Designing a minibinder against a Carnobacteriaceae single-stranded DNA-binding protein

The target, a single-stranded DNA-binding protein from Carnobacteriaceae: MNDVSVIGRFVKPIVVKDLGEEKYVINNVLAIPRKKKVEGQQQADFVPIVVWGNLAKLVEKYCQKGNLIGVSGRLNSRQYVTKEGKSMVVVEIIVNDIHLMEGKRYIE

The starting binder, 91 residues long: GEKYNLNNYDEFSEFSDKAEKLLESGNLKEVAKLLKGVKSDFQLMLVEQILFSDDDPEIIKKLIEVAGFDEDYREMIEQMIEHVEEEYKNQ

Backbone model:
């Protein structure tokens, strides 16, 4: 089972990249507020998200930067490793569903 | 350059807007300054977001040359470019 649900805000403008052959993608980042806010410390988690296909077109039509949205999807993980063995793991959400939380509704 | 802690939505959003504006104007030296002013934990994620938003991976290669990132960082970004190219080809 690989399911995640979060509520956050788009930190970048909504841009759909057309890869040809009706392949559409949005790459963005959600700012997900942490429950406890401490001044001088990180107060949000910044999580990359990927939206494919028709959902990307609908997000472009109905969403904008700063919208508070509910996202459900799955985690994807990848690793970059240097010749000296230093590594970094990148985790992102592959979005399956989006809900507007601020009076606008995702129309589909 | 300015230092960004990226602690909340407002700080991240302001950083992103500034970086995008500099990229659109072709000001790669200033983009490099912004990236190096951020905690290293965020630098690769931000480079990847730039790579996804730009159609030309040569822009990222030029940015990295201007920024003077070390060999480890360059190696990770080269893998990142390959990943993006494969991802777009296979979807």
């Amino acid at each position: 089972m690989n399911d995640v649900s979060v509520i956050g805000r788009f930190v970048k403008p909504i841009v759909v990249k057309d890869l040809g052959e009706e392949k559409y993608v949005i790459n963005n980042v959600l700012a997900i507020p942490r429950k406890k806010k401490v001044e001088g410390q990180q107060q949000a988690d910044f999580v990359p998200i990927v939206v494919w296909g028709n959902l990307a077109k609908l997000v472009e039509k109905y969403c904008q930067k700063g919208n508070l949205i509910g996202v459900s999807g799955r985690l994807n993980s990848r690793q970059y490793v240097t010749k000296e063995g230093k590594s970094m793991v990148v985790v992102e959400i592959i979005v399956n569903d989006i809900h507007l939380m601020e009076g606008k509704r995702y129309i589909e | 350059g300015e230092k960004y802690n990226l602690n909340n939505y407002d700080e991240f959003s302001e950083f992103s807007d500034k970086a995008e504006k500099l990229l659109e104007s072709g000001n790669l030296k200033e983009v490099a300054k912004l990236l190096k002013g951020v905690k290293s934990d965020f630098q690769l994620m931000l480079v990847e977001q730039i790579l996804f938003s730009d159609d030309d991976p040569e822009i990222i290669k030029k940015l990295i040359e201007v920024a003077g990132f070390d060999e480890d960082y360059r190696e990770m970004i080269e893998q990142m470019i390959e990943h993006v190219e494969e991802e777009y080809k296979n979807q």

The site spans the target's strands and neighbouring loops. It offers nonpolar surface at V11, V29, F46, P48, W52, Y80 and M88, alongside positive charges at R9, K12, K17, K65 and R78. The binder meets it with helices 1, 3 and 5 and several loops. All structures and binding effects here are computed predictions, not measurements.

Each candidate is built on the best design so far, called the current lead, and compared with it.

Binder loop residue N7 rests against target Q41 and Q42 and pairs its backbone with Q43 and A44, while binder N8 only grazes the site. Do N7→L and N8→R favour or disfavour binding? They are predicted to disfavour it. L7 keeps those contacts and adds target G40, and R8 settles against target Q43. These modest gains do not explain the decline, and the starting design remains the current lead.

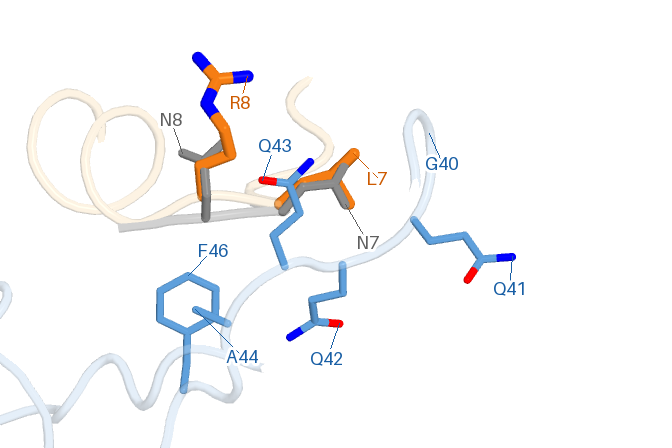
N7→L and N8→R beside target Q41 to A44, with old side chains gray, new ones orange and target residues blue. Throughout, dashed lines are the polar contacts of just the one model drawn; the text follows the consensus of the predictions, so the two can differ.

Binder E20, in helix 1, brushes target P13, and the binder's loop residue D55 forms a salt bridge with target K17. Do E20→A and D55→E weaken or strengthen the association? They weaken it in the prediction. Neither new residue holds a steady contact. Glutamate keeps the charge, but its extra length may misplace it for K17.

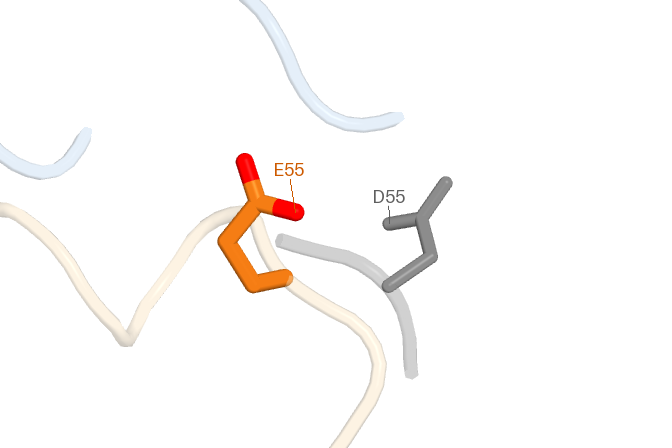
D55→E, with the old binder laid onto the new pose.

In binder helix 3, E48 forms a salt bridge with target R78 and a hydrogen bond with Y80; in helix 5, E87 lies against target W52. Do E48→G and E87→F compromise binding relative to the current lead? Yes, predicted binding suffers greatly, and the binder can no longer be placed reliably. Glycine removes R78's partner and may loosen the helix, though either change could be responsible.

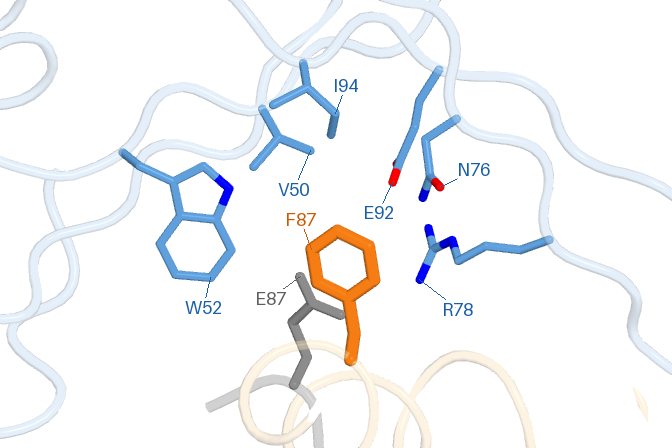
E87→F with target W52, R78 and E92.

Binder loop residue D54 hydrogen-bonds through its backbone to target K17, and E75 in helix 5 meets target T82 and K83. Do D54→E and E75→S favour or disfavour binding? They do neither in the model, so they are not kept. E54 preserves the backbone bond, while S75 merely skims target V81. The contacts of E75 therefore seem dispensable.

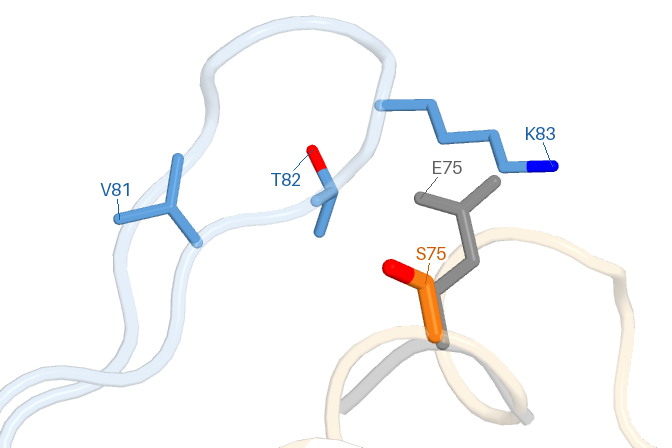
E75→S with target V81, T82 and K83.

Binder F12, in helix 1, covers target V11 and F46. F52, in helix 3, touches target N27 and bonds through its backbone to K17. Do F12→Y and F52→Y weaken or strengthen the association? Neither is predicted, and the current lead stands. Both tyrosines reproduce the old contacts, suggesting that the added hydroxyls fit but contribute little.

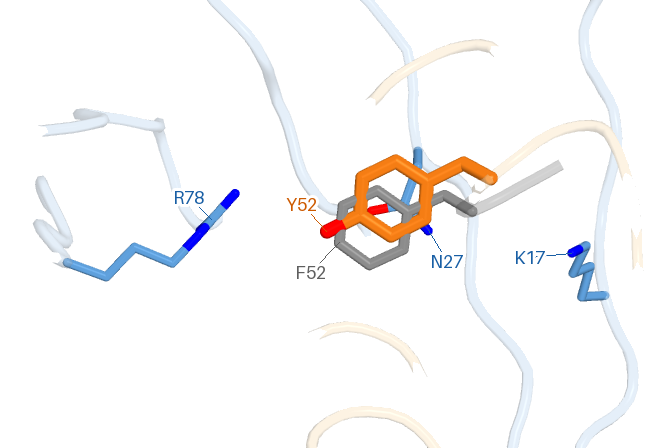
F52→Y with target K17, N27 and R78.

Binder S16, in helix 1, scarcely reaches target V11 and K12, while binder E75 lies on target T82 and bonds to the K83 backbone. Do S16→D and E75→Y compromise binding? No, the candidate is predicted to match the current lead, which stays. D16 forms a salt bridge with target K12, and Y75 spreads over target V81 to K83. However, binder Q49 loses its own bond to K12, perhaps cancelling the gain.

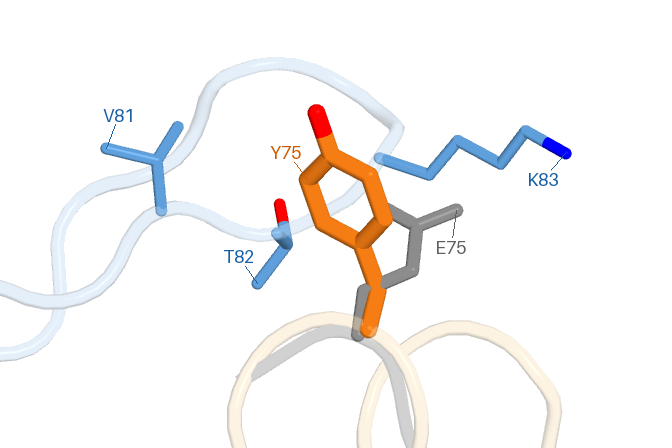
E75→Y with target V81, T82 and K83.

Binder Q49, in helix 3, hydrogen-bonds to target K12 and rests on V29; the backbone of binder D54 holds target K17. Do Q49→H and D54→A favour or disfavour binding? They disfavour it in the model. A54 keeps its backbone bond. H49 still touches V29, but K12 now bonds to binder S53, and binder F52 lets go of K17. A rigid ring may be a poor substitute for glutamine's flexible amide.

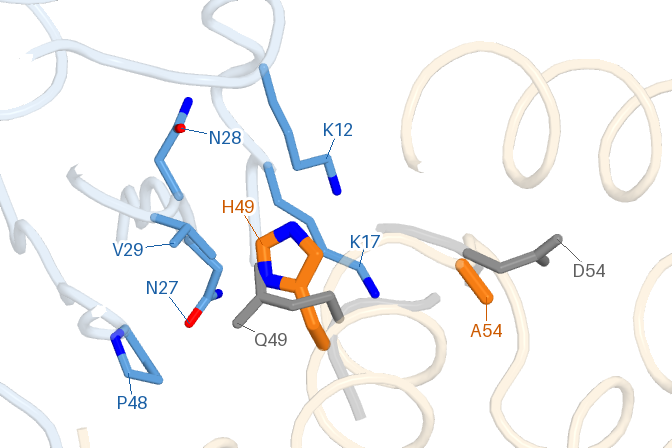
Q49→H and D54→A with target K12, K17 and V29.

Besides Q49 at target K12 and V29, the binder has D72 in helix 5, against target T82 and K86 and near the like-charged E84. Do Q49→F and D72→H weaken or strengthen the association? They weaken the predicted association sharply, leaving no trustworthy arrangement of the complex. Phenylalanine's bulk and inability to hydrogen-bond to K12 are plausible causes, although H72 may contribute.

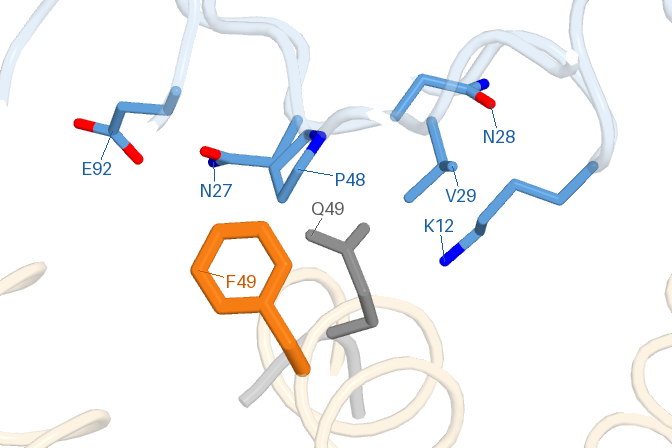
Q49→F with target K12, N27, N28 and V29.

In binder helix 1, Y9 nestles among target R9, V11, A31 and G66, and F12 covers target V11 and F46. Do Y9→R and F12→Y compromise binding? Yes, severely, according to the prediction. Y12 keeps its contacts, but the new arginine sits close to the target's own R9 and retains packing only with A31. Since F12→Y was tolerated earlier, repulsion and lost aromatic packing at binder position 9 are the likelier causes.

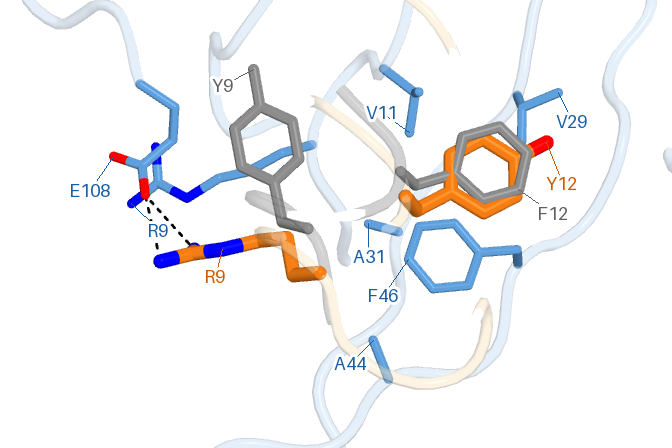
Y9→R and F12→Y with target R9, V11, A31 and F46.

In binder helix 5, M80 leans on target Y80, and E87 on target W52. Do M80→F and E87→T favour or disfavour binding? They are computed to disfavour it. F80 touches target Y80 and V90, and T87 stays on W52. Elsewhere, binder Q91 loses its backbone bond to target K23, and binder E48 nears the like-charged target E92. Those shifts may outweigh the added packing.

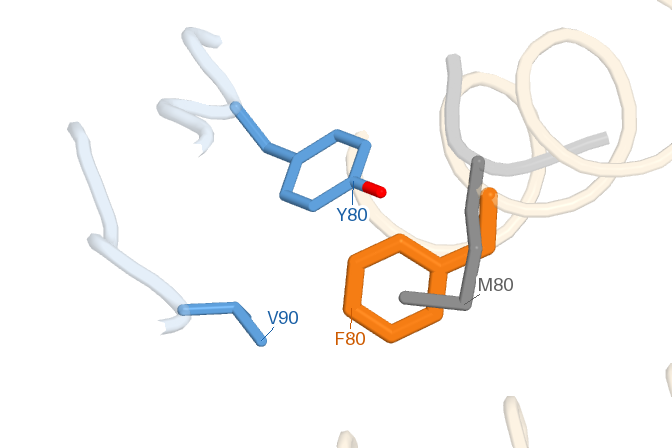
M80→F with target Y80 and V90.

Binder F52 contacts target N27 and, through its backbone, K17, whereas binder Y73 has no lasting target contact. Do F52→G and Y73→M weaken or strengthen the association? They are predicted to strengthen it, and this candidate becomes the current lead. G52 only brushes K17 and N27, and M73 stays off the interface. Nearby, binder Q49 gains a hydrogen bond to the target N28 backbone, and binder L44 reaches target Y80. Removing the ring may let helix 3 seat better, but neither change is tested alone.

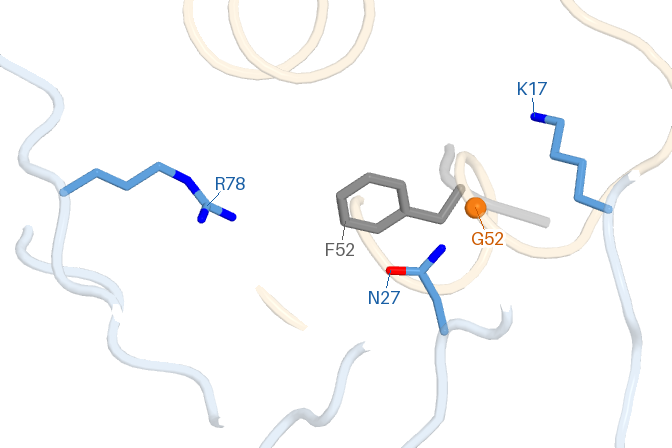
F52→G with target K17, N27 and R78.

Binder Q49 now fits against target K12 and N27 to V29, bonding to K12 and the N28 backbone; binder E20 has no regular partner. Do E20→D and Q49→R compromise binding? Yes, the predicted loss is large. D20 makes a salt bridge with target K12, and R49 makes one with target E92 while bonding to N27. Yet R49 abandons K12 and N28 and approaches the positive target R78, which probably costs more than the bridges return.

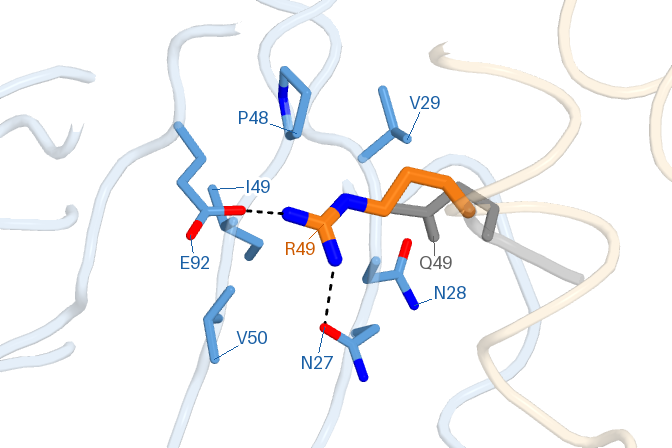
Q49→R with target N27, V29, P48 and E92.

Binder loop residue N8 lightly touches target Q43 and F46, and M45 in helix 3 sits on target P48. Do N8→T and M45→I favour or disfavour binding? They favour it in the model, and both join the current lead. T8 and I45 keep the same partners, while binder Y9, S13 and K39 gain contacts with target F10, V11 and Q42 respectively, and some others lapse. The branched side chains may subtly adjust the fit, though the contacts give no clear explanation.

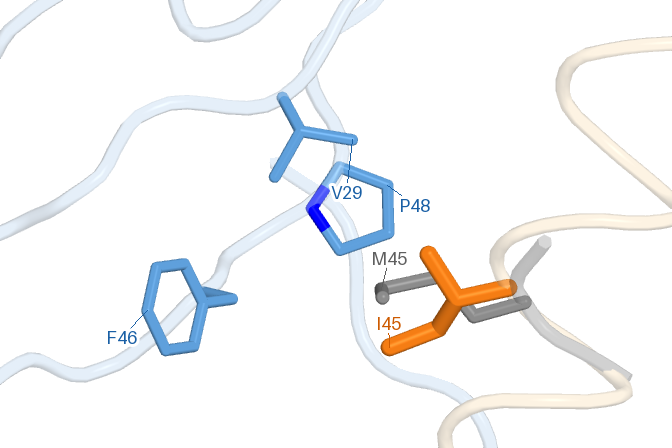
M45→I with target V29, F46 and P48.

Binder I45 now rests on target P48, and binder D54 still offers its backbone to target K17. Do I45→T and D54→Q weaken or strengthen the association? They are expected to weaken it. Q54 keeps the backbone bond, but T45 hardly reaches P48, and the recent gains at binder Y9, S13 and K39 disappear. Threonine is probably too small and polar for this patch, though the lost charge at position 54 could also matter.

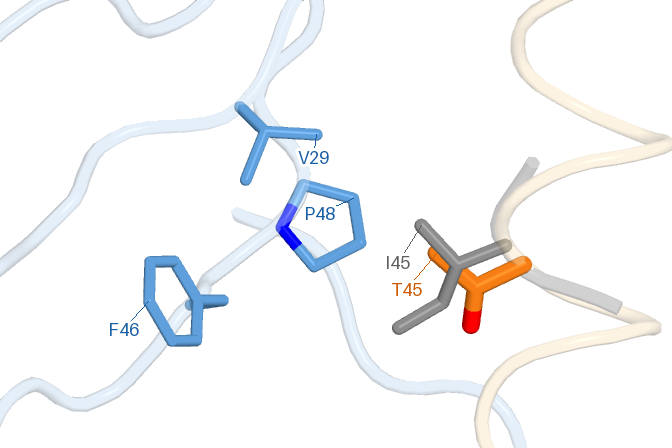
I45→T with target V29, F46 and P48.

Binder H83, in helix 5, lies against target R78 and hydrogen-bonds to it, while binder D54 has its backbone bond to target K17. Do D54→P and H83→D compromise binding? No, predicted binding is about level, and the current lead is retained. P54 trades that bond for contact with target V15, and binder D83 and E87 both form salt bridges with R78. Gains and losses may balance.

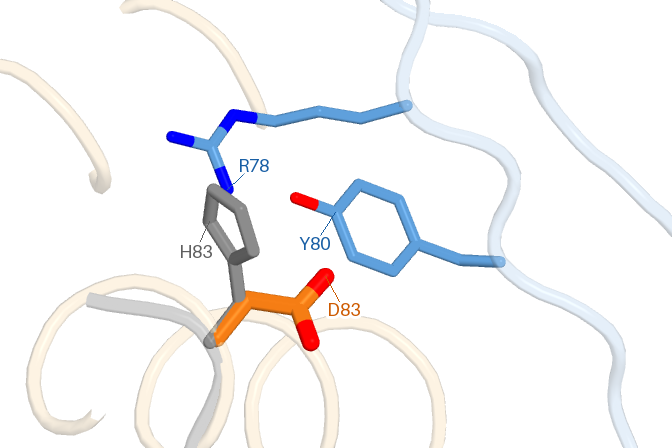
H83→D with target R78 and Y80.

Binder Y9 now touches target R9, F10, V11 and A31 and hydrogen-bonds to the backbones of F10 and G66. Binder F42, in helix 3, meets target F46. Do Y9→F and F42→H favour or disfavour binding? They are predicted to disfavour it. F9 retains most of the packing but, lacking a hydroxyl, loses the hydrogen bonds, and H42 only grazes target Q42 and F46. Either loss could account for the result.

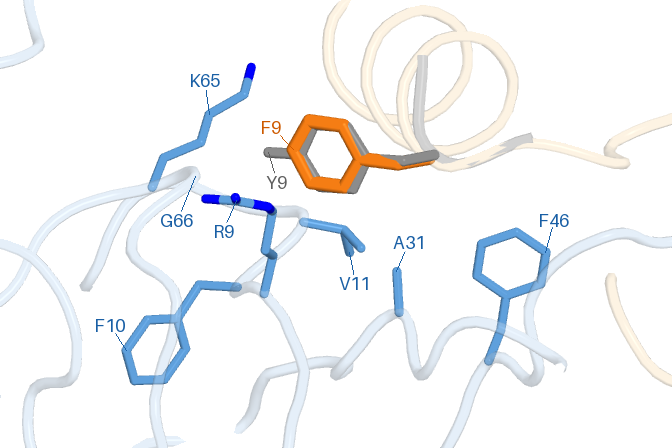
Y9→F with target R9, F10, V11, A31 and G66.

With binder Y9 still bonded to target F10 and G66, and binder F12 on target V11 and F46, do Y9→E and F12→W weaken or strengthen the association? They weaken it in the prediction. W12 adds target V29, but binder F42 loses F46. E9 touches only target R9 and A31, without a salt bridge. An opposite charge apparently does not replace tyrosine's ring and hydroxyl, and tryptophan may also crowd its neighbours.

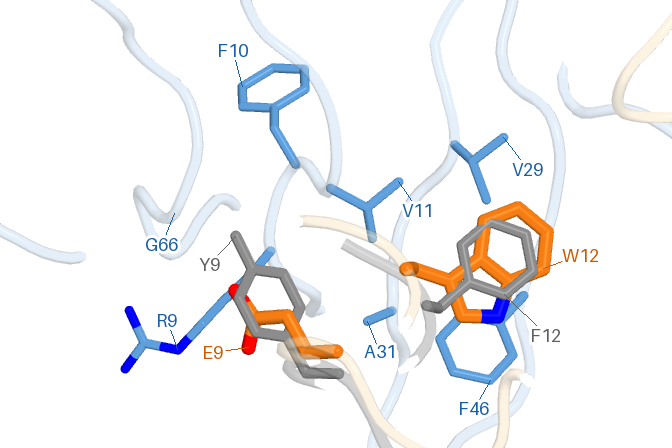
Y9→E and F12→W with target R9, V11, V29 and F46.

The best design overall carries N8→T, M45→I, F52→G and Y73→M. It is predicted to bind far better than the starting design, with a confidently modelled interface.

Its sequence: GEKYNLNTYDEFSEFSDKAEKLLESGNLKEVAKLLKGVKSDFQLILVEQILGSDDDPEIIKKLIEVAGFDEDMREMIEQMIEHVEEEYKNQ

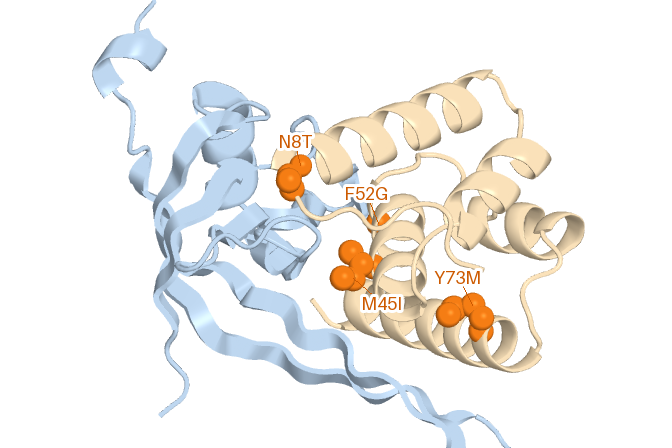
The final complex, with the target pale blue, the binder pale orange and side chains that differ from the start as orange spheres.

Because the changes come in pairs, lessons about single positions are inferences. In binder helix 1, the predictions favour tyrosine at 9, for packing and bonds to the target backbone, and phenylalanine or tyrosine at 12, over target V11 and F46. In helix 3 they favour nonpolar residues at 42 and 45 against target F46 and P48, glutamate at 48 for target R78, and glutamine at 49 for target K12 and N28. Glycine at 52 does well alongside methionine at 73. In helix 5, the best design keeps M76 and M80 on target Y80 and E87 on target W52, while position 75 accepts both small and large side chains.

The predictions argue against placing arginine near target R9 or R78, putting rings at binder position 49, stripping the side chain from 48, or making 45 small and polar. They favour preserving well-fitted hydrogen bonds and packing over simply adding salt bridges.